The target is a DinB family protein from Actinomycetes.

Target sequence: MTEQFRVDPPTVADERAMLQGYLDFHRGTLLWKLSGLTDEQLVQRAVDPSSMSLIGLVRHMSEVEKYWFHRALAGHDSPPKYWSAEFPDGDFDHVDPAIVAEDLEDFRQIVKTSDALAANYALADTFLRPGQEPPHSLRYLYMHMIQEYARHNGHADLLRQRLDGATGE

Starting minibinder sequence: MSDFDREPKYQEIALFIARRIMAESGRADDPEALRETYSRAYDALKARGLRPMSPEEERALIDRLR

Modelled complex:
Amino acid sequence: MTEQFRVDPPTVADERAMLQGYLDFHRGTLLWKLSGLTDEQLVQRAVDPSSMSLIGLVRHMSEVEKYWFHRALAGHDSPPKYWSAEFPDGDFDHVDPAIVAEDLEDFRQIVKTSDALAANYALADTFLRPGQEPPHSLRYLYMHMIQEYARHNGHADLLRQRLDGATGE
Amino acid sequence: MSDFDREPKYQEIALFIARRIMAESGRADDPEALRETYSRAYDALKARGLRPMSPEEERALIDRLR
């Protein structure tokens, strides 16, 4: 894997390019934190008593991507992939070394779909979450996604450190 | 995971429950009733502590909120 190719966000660009650049940087950072580990390490819950694992974070961000970009913004029927009312933590609880490669490919495709859907909207365009008032904008959605990834990349830093001692970005 | 991370999942479950109630009551085309029913469903899920719900528990909640 050659994921040393995270592209830094632009330091000067229009708002859309800045937001996309920061989102892409964090998406890439999450995947980079998995580099060089075995599938068994990727499912390991390395920070007791948390149920988080590195692949669980990827599965979780797939769900956050599907909720915000696919369902809320674009109105697509994109039901949860890993969790349900019966298993609300299935994204973290049902990790399995045998399906790590599938989970990673699914995340990449989900992100690709998110970007394709978002391209149909301007930052100021609004949408209504079901049962929600007031409206949300695509600008808000990008800011929220950046916040969500940044928080979980912090979790990934600690998980990685516990697994093999690696530090840094 | 913390209870903080569970709210979006339970908001979606509340919406599913509300839509099911609306369909079973013959009111699928009433947006205001849907919003009210959603709010009642989500409050009920919060009162349960945002915990896993078996299919039987889900059915019982739908019946109670109709």

All structures and binding effects described here were computed, not measured.

## Mutant 1: Y38->F

The substitution Y38->F, in helix 2 of the binder, was predicted to be tolerated, with no appreciable gain or loss. Both rings rested against target G131, suggesting that the tyrosine hydroxyl contributed little in this setting. The starting sequence remained the working design.

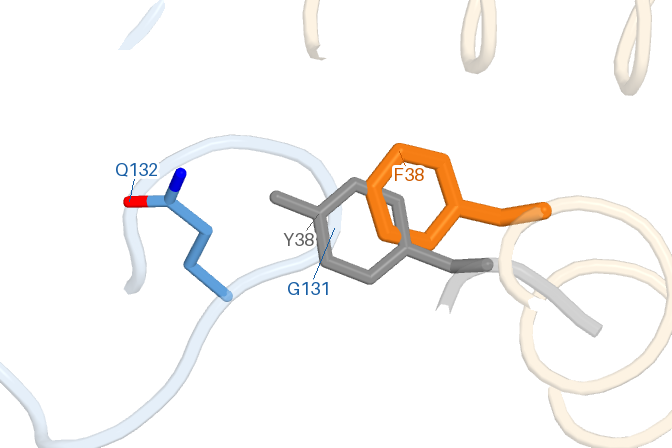
Y38->F beside target G131 and Q132, with the old side chain in gray, the new one in orange and target residues in blue. Each close-up shows one of several predicted models, with close polar atoms joined by dashes; the discussion ignores those that don't recur across predictions.

## Mutant 2: K9->E

With K9->E in helix 1, the binder was predicted to bind far worse. The lysine had lain against target W83, donated a hydrogen bond to the backbone of P88 and formed salt bridges with D89 and D91. The mutant could not be placed reliably, probably because glutamate brought a negative charge to an already acidic loop. K9 was retained.

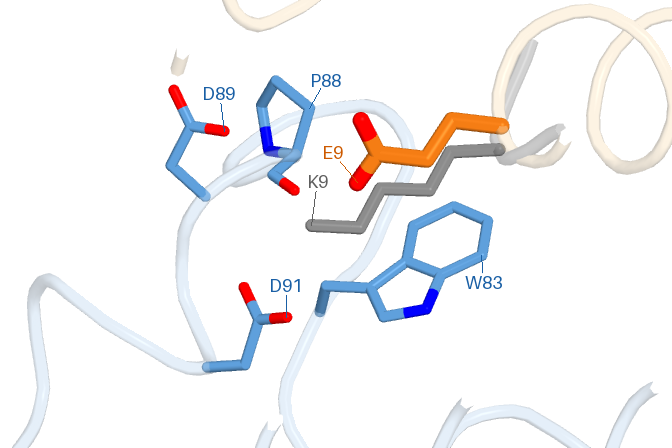
K9->E overlaid on the earlier pose, with target W83, P88, D89 and D91.

## Mutant 3: Q11->D

Q11->D, also in helix 1, was predicted to be advantageous. Glutamine had hydrogen-bonded to target R129. Aspartate formed a salt bridge with that arginine, packed against target Y67 and hydrogen-bonded to Y67 and Q132. A short carboxylate appeared well suited to this cluster of hydrogen-bond donors.

Other contacts shifted too: binder E7 gained a salt bridge to target R129, for example, while binder R6 lost one to target D89. This mutant became the working design.

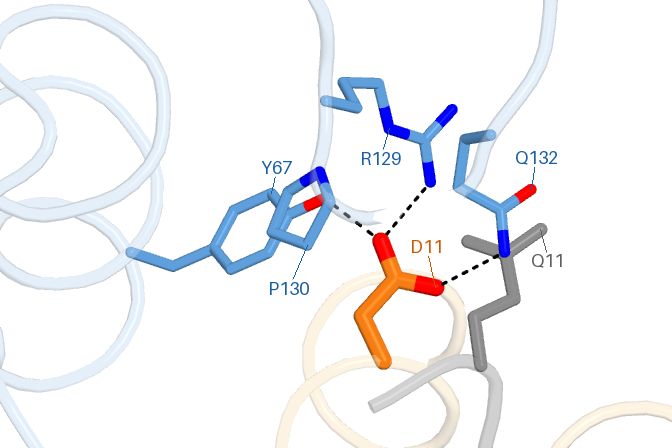
Q11->D among target Y67, R129, P130 and Q132.

## Mutant 4: E12->Y and Y38->K

Combining E12->Y in helix 1 with Y38->K in helix 2 was predicted to destabilize the complex. Y12 reached farther along the target surface, adding contacts with S78, P79 and W83 and a hydrogen bond to the S78 backbone, but it gave up the salt bridge to R71. Binder K38 kept a hydrogen bond to the backbone of target P130 but no longer packed against that residue.

The salt bridge from binder D11 to target R129 also disappeared. The lost charge pairs may have outweighed the added packing, although neither substitution could be blamed individually. Both were discarded.

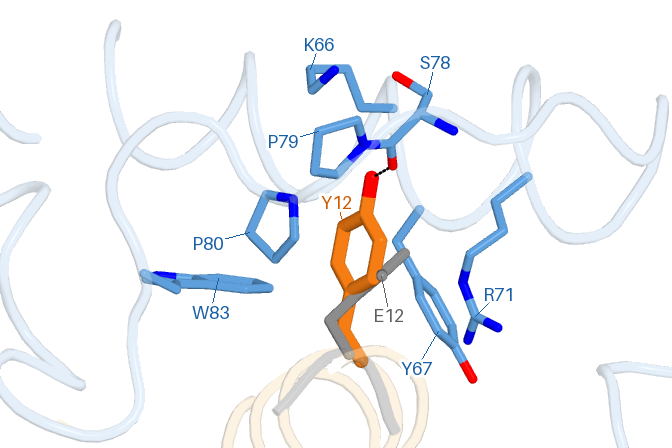
E12->Y with target Y67, R71, S78, P79, P80 and W83.

## Mutant 5: D11->N and I13->H

The helix 1 pair D11->N and I13->H made the design much less likely to bind, by the model, and no dependable pose emerged. Asparagine removed the charge that had paired with target R129, while histidine put a polar ring where isoleucine had touched target S84 and A85. Either could have been responsible, and neither was kept.

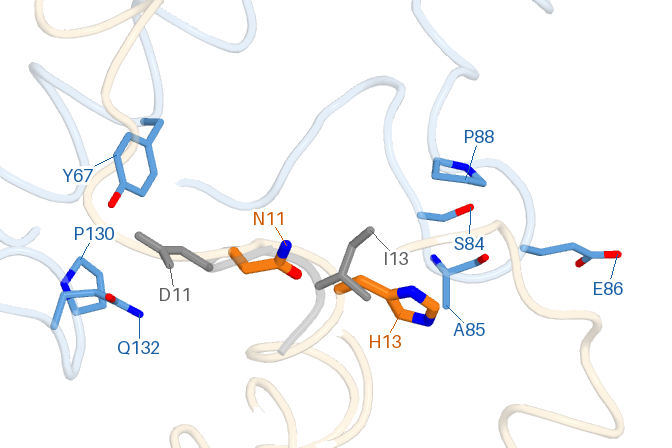
D11->N and I13->H overlaid on the earlier pose, near target Y67, S84, A85 and Q132.

## Mutant 6: D5->E and P52->R

D5->E in helix 1, together with P52->R in the loop before helix 3, was predicted to be severely damaging. D5 had formed a salt bridge with target R151 close to the acidic E148, so a longer side chain may have upset a balance of attraction and repulsion. Binder P52 had rested on target P88, and arginine would lack its rigidity. Without a reliable pose or separate substitutions, the cause stayed open. The working design was unchanged.

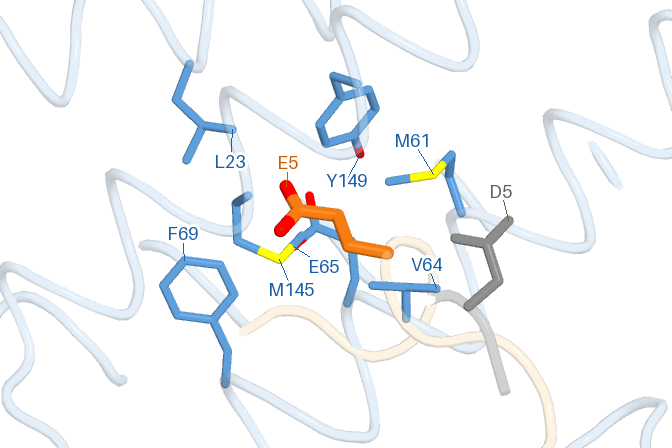
D5->E overlaid on the earlier pose, with target residues including M61, V64, E65 and M145.

## Mutant 7: E7->D

After E7->D in helix 1, the binder was predicted to bind much worse. Glutamate had both packed against target R129 and paired with its charge, whereas aspartate scarcely reached it. Binder Y42 also lost contact with target Q132. Since the two acids differ by one methylene group, reach seemed to matter here even with the charge preserved. E7 stayed.

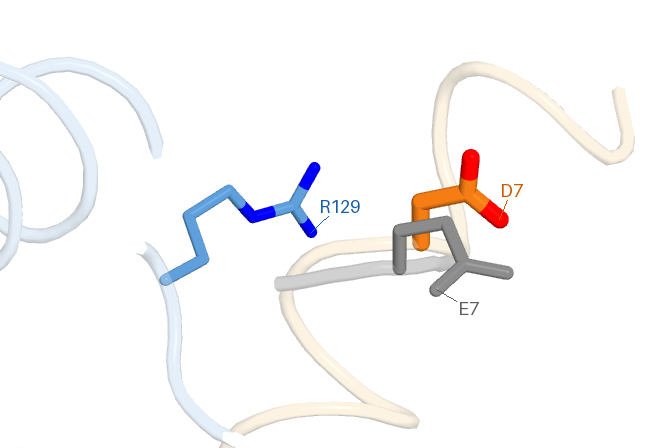
E7->D next to target R129.

## Mutant 8: P8->M

The helix 1 substitution P8->M was predicted to be damaging. Methionine preserved proline's contacts with target Y67 and W83 and added V64. Elsewhere, however, binder F4 lost contact with target Q147, as did binder Y42 with target Q132. The larger side chain may have improved local packing at the expense of the overall fit. The working design kept P8.

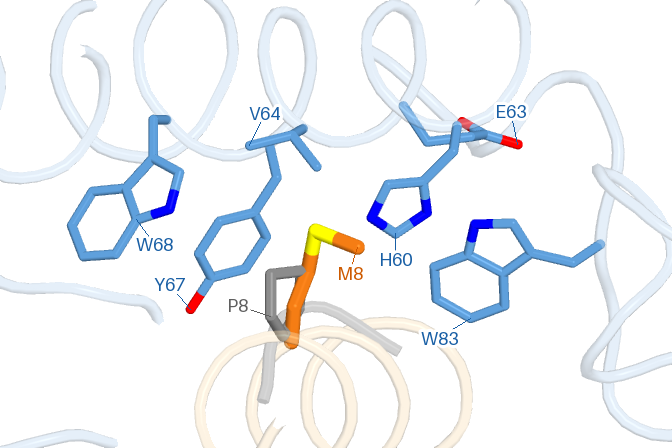
P8->M among target H60, V64, Y67, W68 and W83.

## Mutant 9: E58->Y

E58->Y, in helix 3, was predicted to destabilize the complex greatly. Both side chains only grazed target A85, so the contacts did not explain the result. The substitution was dropped.

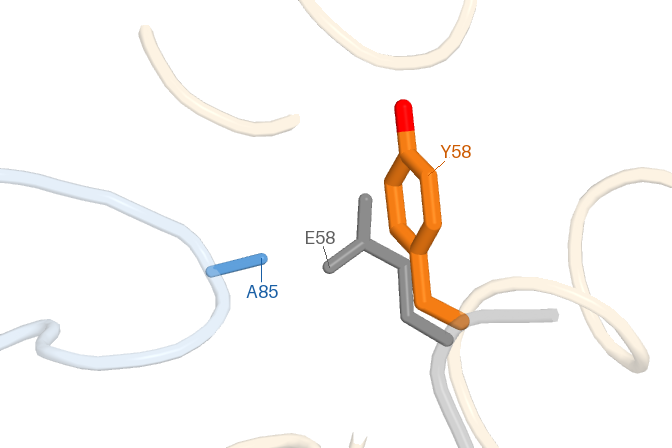
E58->Y with target A85.

## Mutant 10: K9->D

With K9->D in helix 1, the design was far less likely to bind, by the model, and its position on the target became uncertain. Lysine had packed against target W83 and P88 and bridged to D89 and D91. Both acidic replacements had now fared similarly, supporting the inference that this target loop favored a positive partner. K9 was again retained.

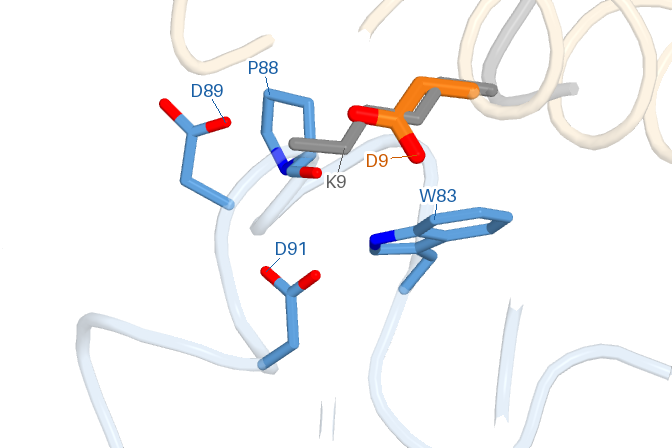
K9->D with target W83, P88, D89 and D91.

## Mutant 11: Y38->F

Y38->F in helix 2, now made in a binder carrying D11, was predicted to stabilize the complex. Phenylalanine kept the packing against target P130 and G131 but lost tyrosine's hydrogen bond to the P130 backbone. Contacts from binder F4 to target Q147 and from binder D11 to target Q132 also lapsed, so the contacts offered no clear reason for the gain.

Comparison with mutant 1 showed that a substitution's predicted effect could depend on the surrounding sequence. F38 joined D11 in the working design.

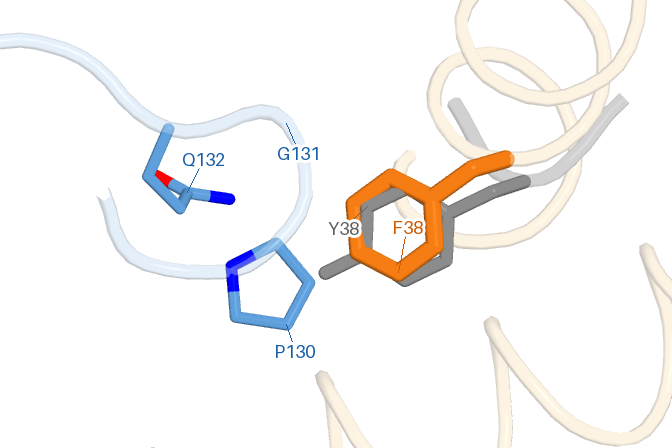
Y38->F beside target P130, G131 and Q132.

## Mutant 12: D11->S

D11->S in helix 1 was predicted to be highly damaging, and the mutant had no well-defined placement. Aspartate had hydrogen-bonded to target Y67 and formed a salt bridge with R129. Serine can make hydrogen bonds, but it is shorter and uncharged, and probably could not serve both partners. D11 was kept.

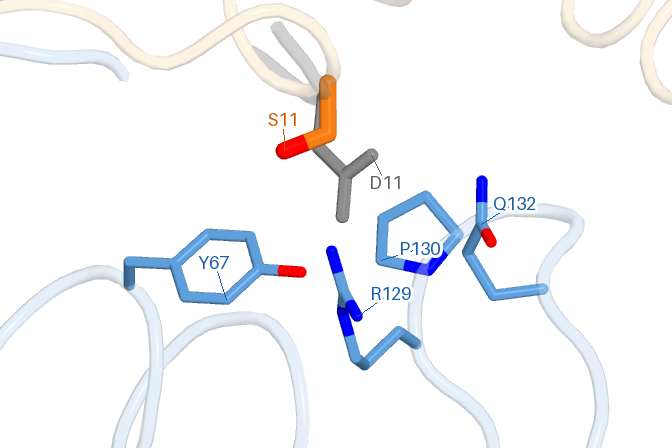
D11->S overlaid on the earlier pose, with target Y67, R129, P130 and Q132.

## Mutant 13: F4->R and R51->Y

A mutant carrying F4->R in helix 1 and R51->Y in the loop before helix 3 was predicted to bind far worse. F4 had leaned on target H144, while binder R51 had only brushed target A85 and P88. No trustworthy pose was obtained, and the two effects could not be separated. The pair was set aside.

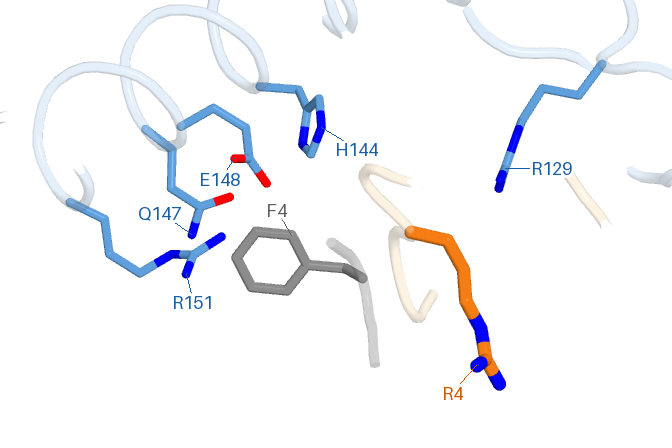
F4->R with target R129, H144, Q147, E148 and R151.

## Mutant 14: F4->R and P8->M

Pairing F4->R with P8->M, one turn apart in helix 1, was predicted to be advantageous. R4 maintained the contact with target H144, and binder M8 packed against target V64 and Y67, leaving W83. Binder E12 now touched W83, while binder D5 and D11 gained hydrogen bonds to target H60 and Q132, respectively. Binder K9 lost its packing against target P88, and binder I13 against target S84.

Because P8->M alone had been unfavorable in an earlier background, its value seemed to depend on its neighbors, perhaps through the seating of the helix. Both substitutions entered the working design.

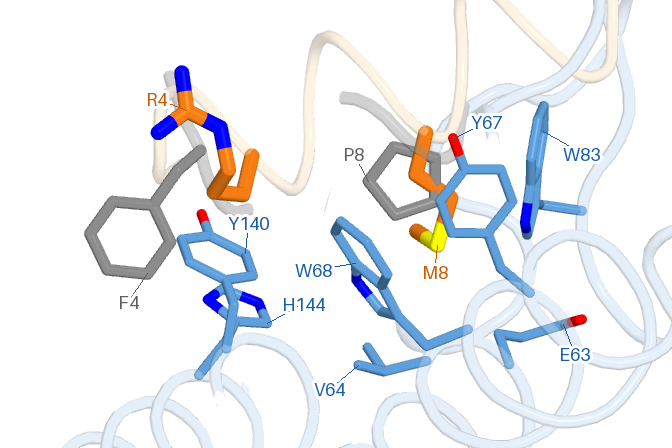
P8->M and F4->R with target V64, Y67, W83, Y140 and H144.

## Mutant 15: E12->M and M53->F

E12->M in helix 1 and M53->F in the loop before helix 3 were together predicted to destabilize the complex severely. F53 kept the packing and backbone hydrogen bond with target A85. Binder M12 added contact with target K66 but could not form the salt bridge to R71.

Although binder D11 picked up a bridge to R71, binder E7 lost its hold on target R129, and binder D5 its hydrogen bond to target H60. The contacts pointed toward position 12 without proving it responsible. Neither substitution was carried forward.

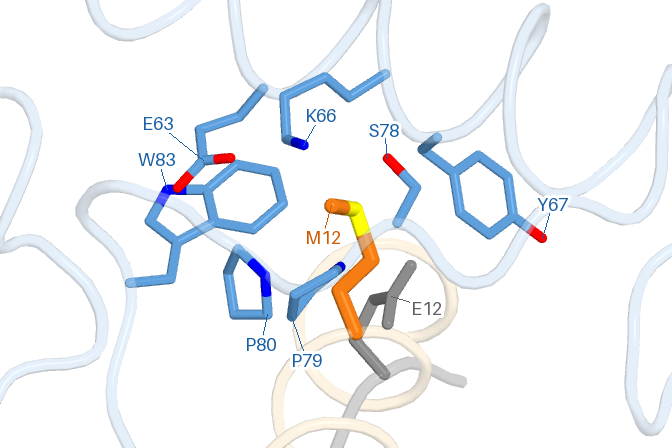
E12->M near target K66, Y67, P80 and W83.

## Mutant 16: D11->S and L15->F

With D11->S and L15->F in helix 1, the design was much less likely to bind, by the model. The binder shifted on the target: S11 made no consistent contact, and position 15 moved from target R71 to H155 and L158. Losing the aspartate may have been enough, given mutant 12, so the effect of F15 remained unknown. Both were rejected.

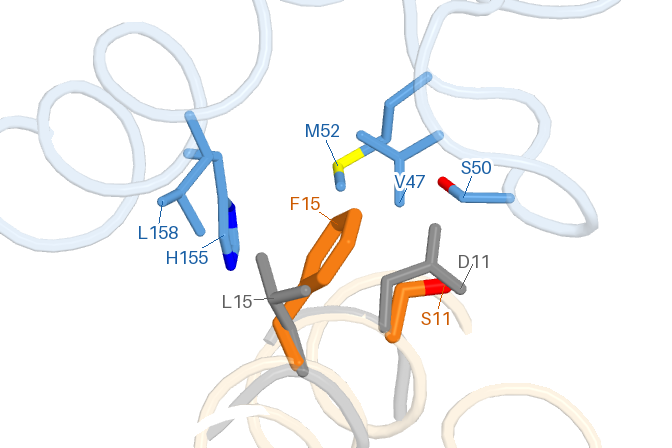
D11->S and L15->F, with the old binder overlaid on the new pose, near target M52, H155 and L158.

## Mutant 17: R4->F

The reversion R4->F in helix 1 gave a mutant predicted to bind worse. Either residue packed against target H144, and the differences lay elsewhere. Binder D11 and L15 gained some packing, but binder R19 lost a salt bridge to target D77, and binder E7 and Y42 lost packing against target R129 and Q132, respectively. This comparison isolated a benefit of arginine in the presence of M8, apparently an indirect one. R4 was retained.

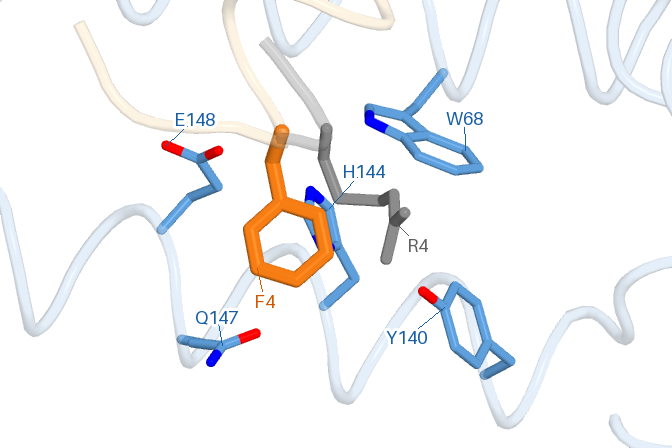
R4->F with target W68, Y140, H144, Q147 and E148.

## Mutant 18: E12->Q

E12->Q in helix 1 was predicted to be strongly damaging. Glutamine, nearly the same shape as glutamate, preserved the packing against target Y67, P80 and W83 but lost the salt bridge to R71. Binder F16 gained contact with target P80, while binder E7 lost packing against target R129. This was the clearest indication that position 12 needed its charge, consistent with the tyrosine and methionine mutants. E12 was kept.

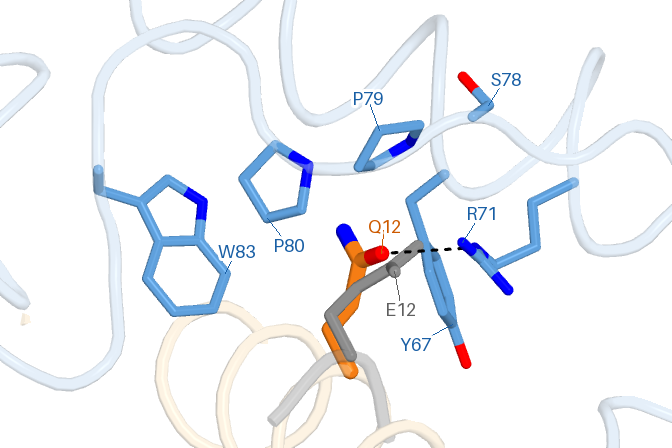
E12->Q among target Y67, R71, P80 and W83.

## What the predictions favored

The best design overall was mutant 14, which carried F4->R, P8->M, Q11->D and Y38->F. It had a confidently modelled interface and was predicted to bind far better than the starting binder.

Final sequence: MSDRDREMKYDEIALFIARRIMAESGRADDPEALRETFSRAYDALKARGLRPMSPEEERALIDRLR

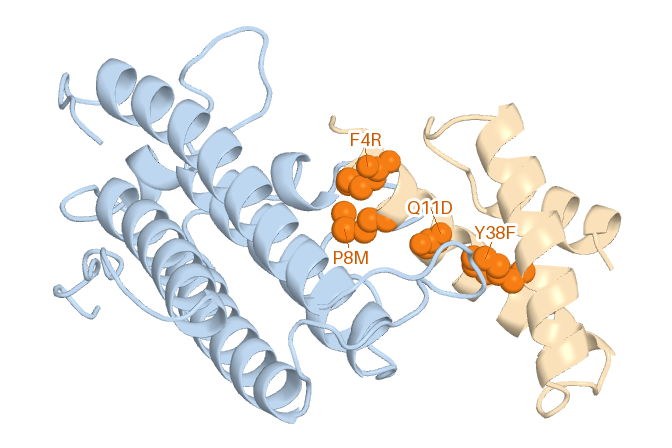
The final complex, with the target in pale blue, the binder in pale orange and side chains that differ from the start as orange spheres.

The predictions favored a binder whose first helix matched the target's charges closely. Binder position 9 called for lysine facing the acidic loop at target D89, and position 12 for glutamate facing target R71. Target R129 was best served by two binder acids: a glutamate at position 7, long enough to reach it, and an aspartate at position 11 that also bonded to target Y67 and Q132. Binder D5 engaged target H60 and R151, although it was never varied alone.

Around these residues, the model preferred arginine at binder position 4, against target H144, in combination with methionine at position 8, against target V64 and Y67. Once D11 was present, it also preferred phenylalanine at binder position 38, over target P130 and G131. Binder P52, M53 and P55 added contacts with target P88, A85 and E86, but their individual requirements were not established.

The predictions argued against an acid at position 9, a shorter acid at position 7, neutral residues at positions 11 and 12 and, for unexplained reasons, tyrosine at position 58. Added packing did not rescue the mutants that gave up the charge at position 12.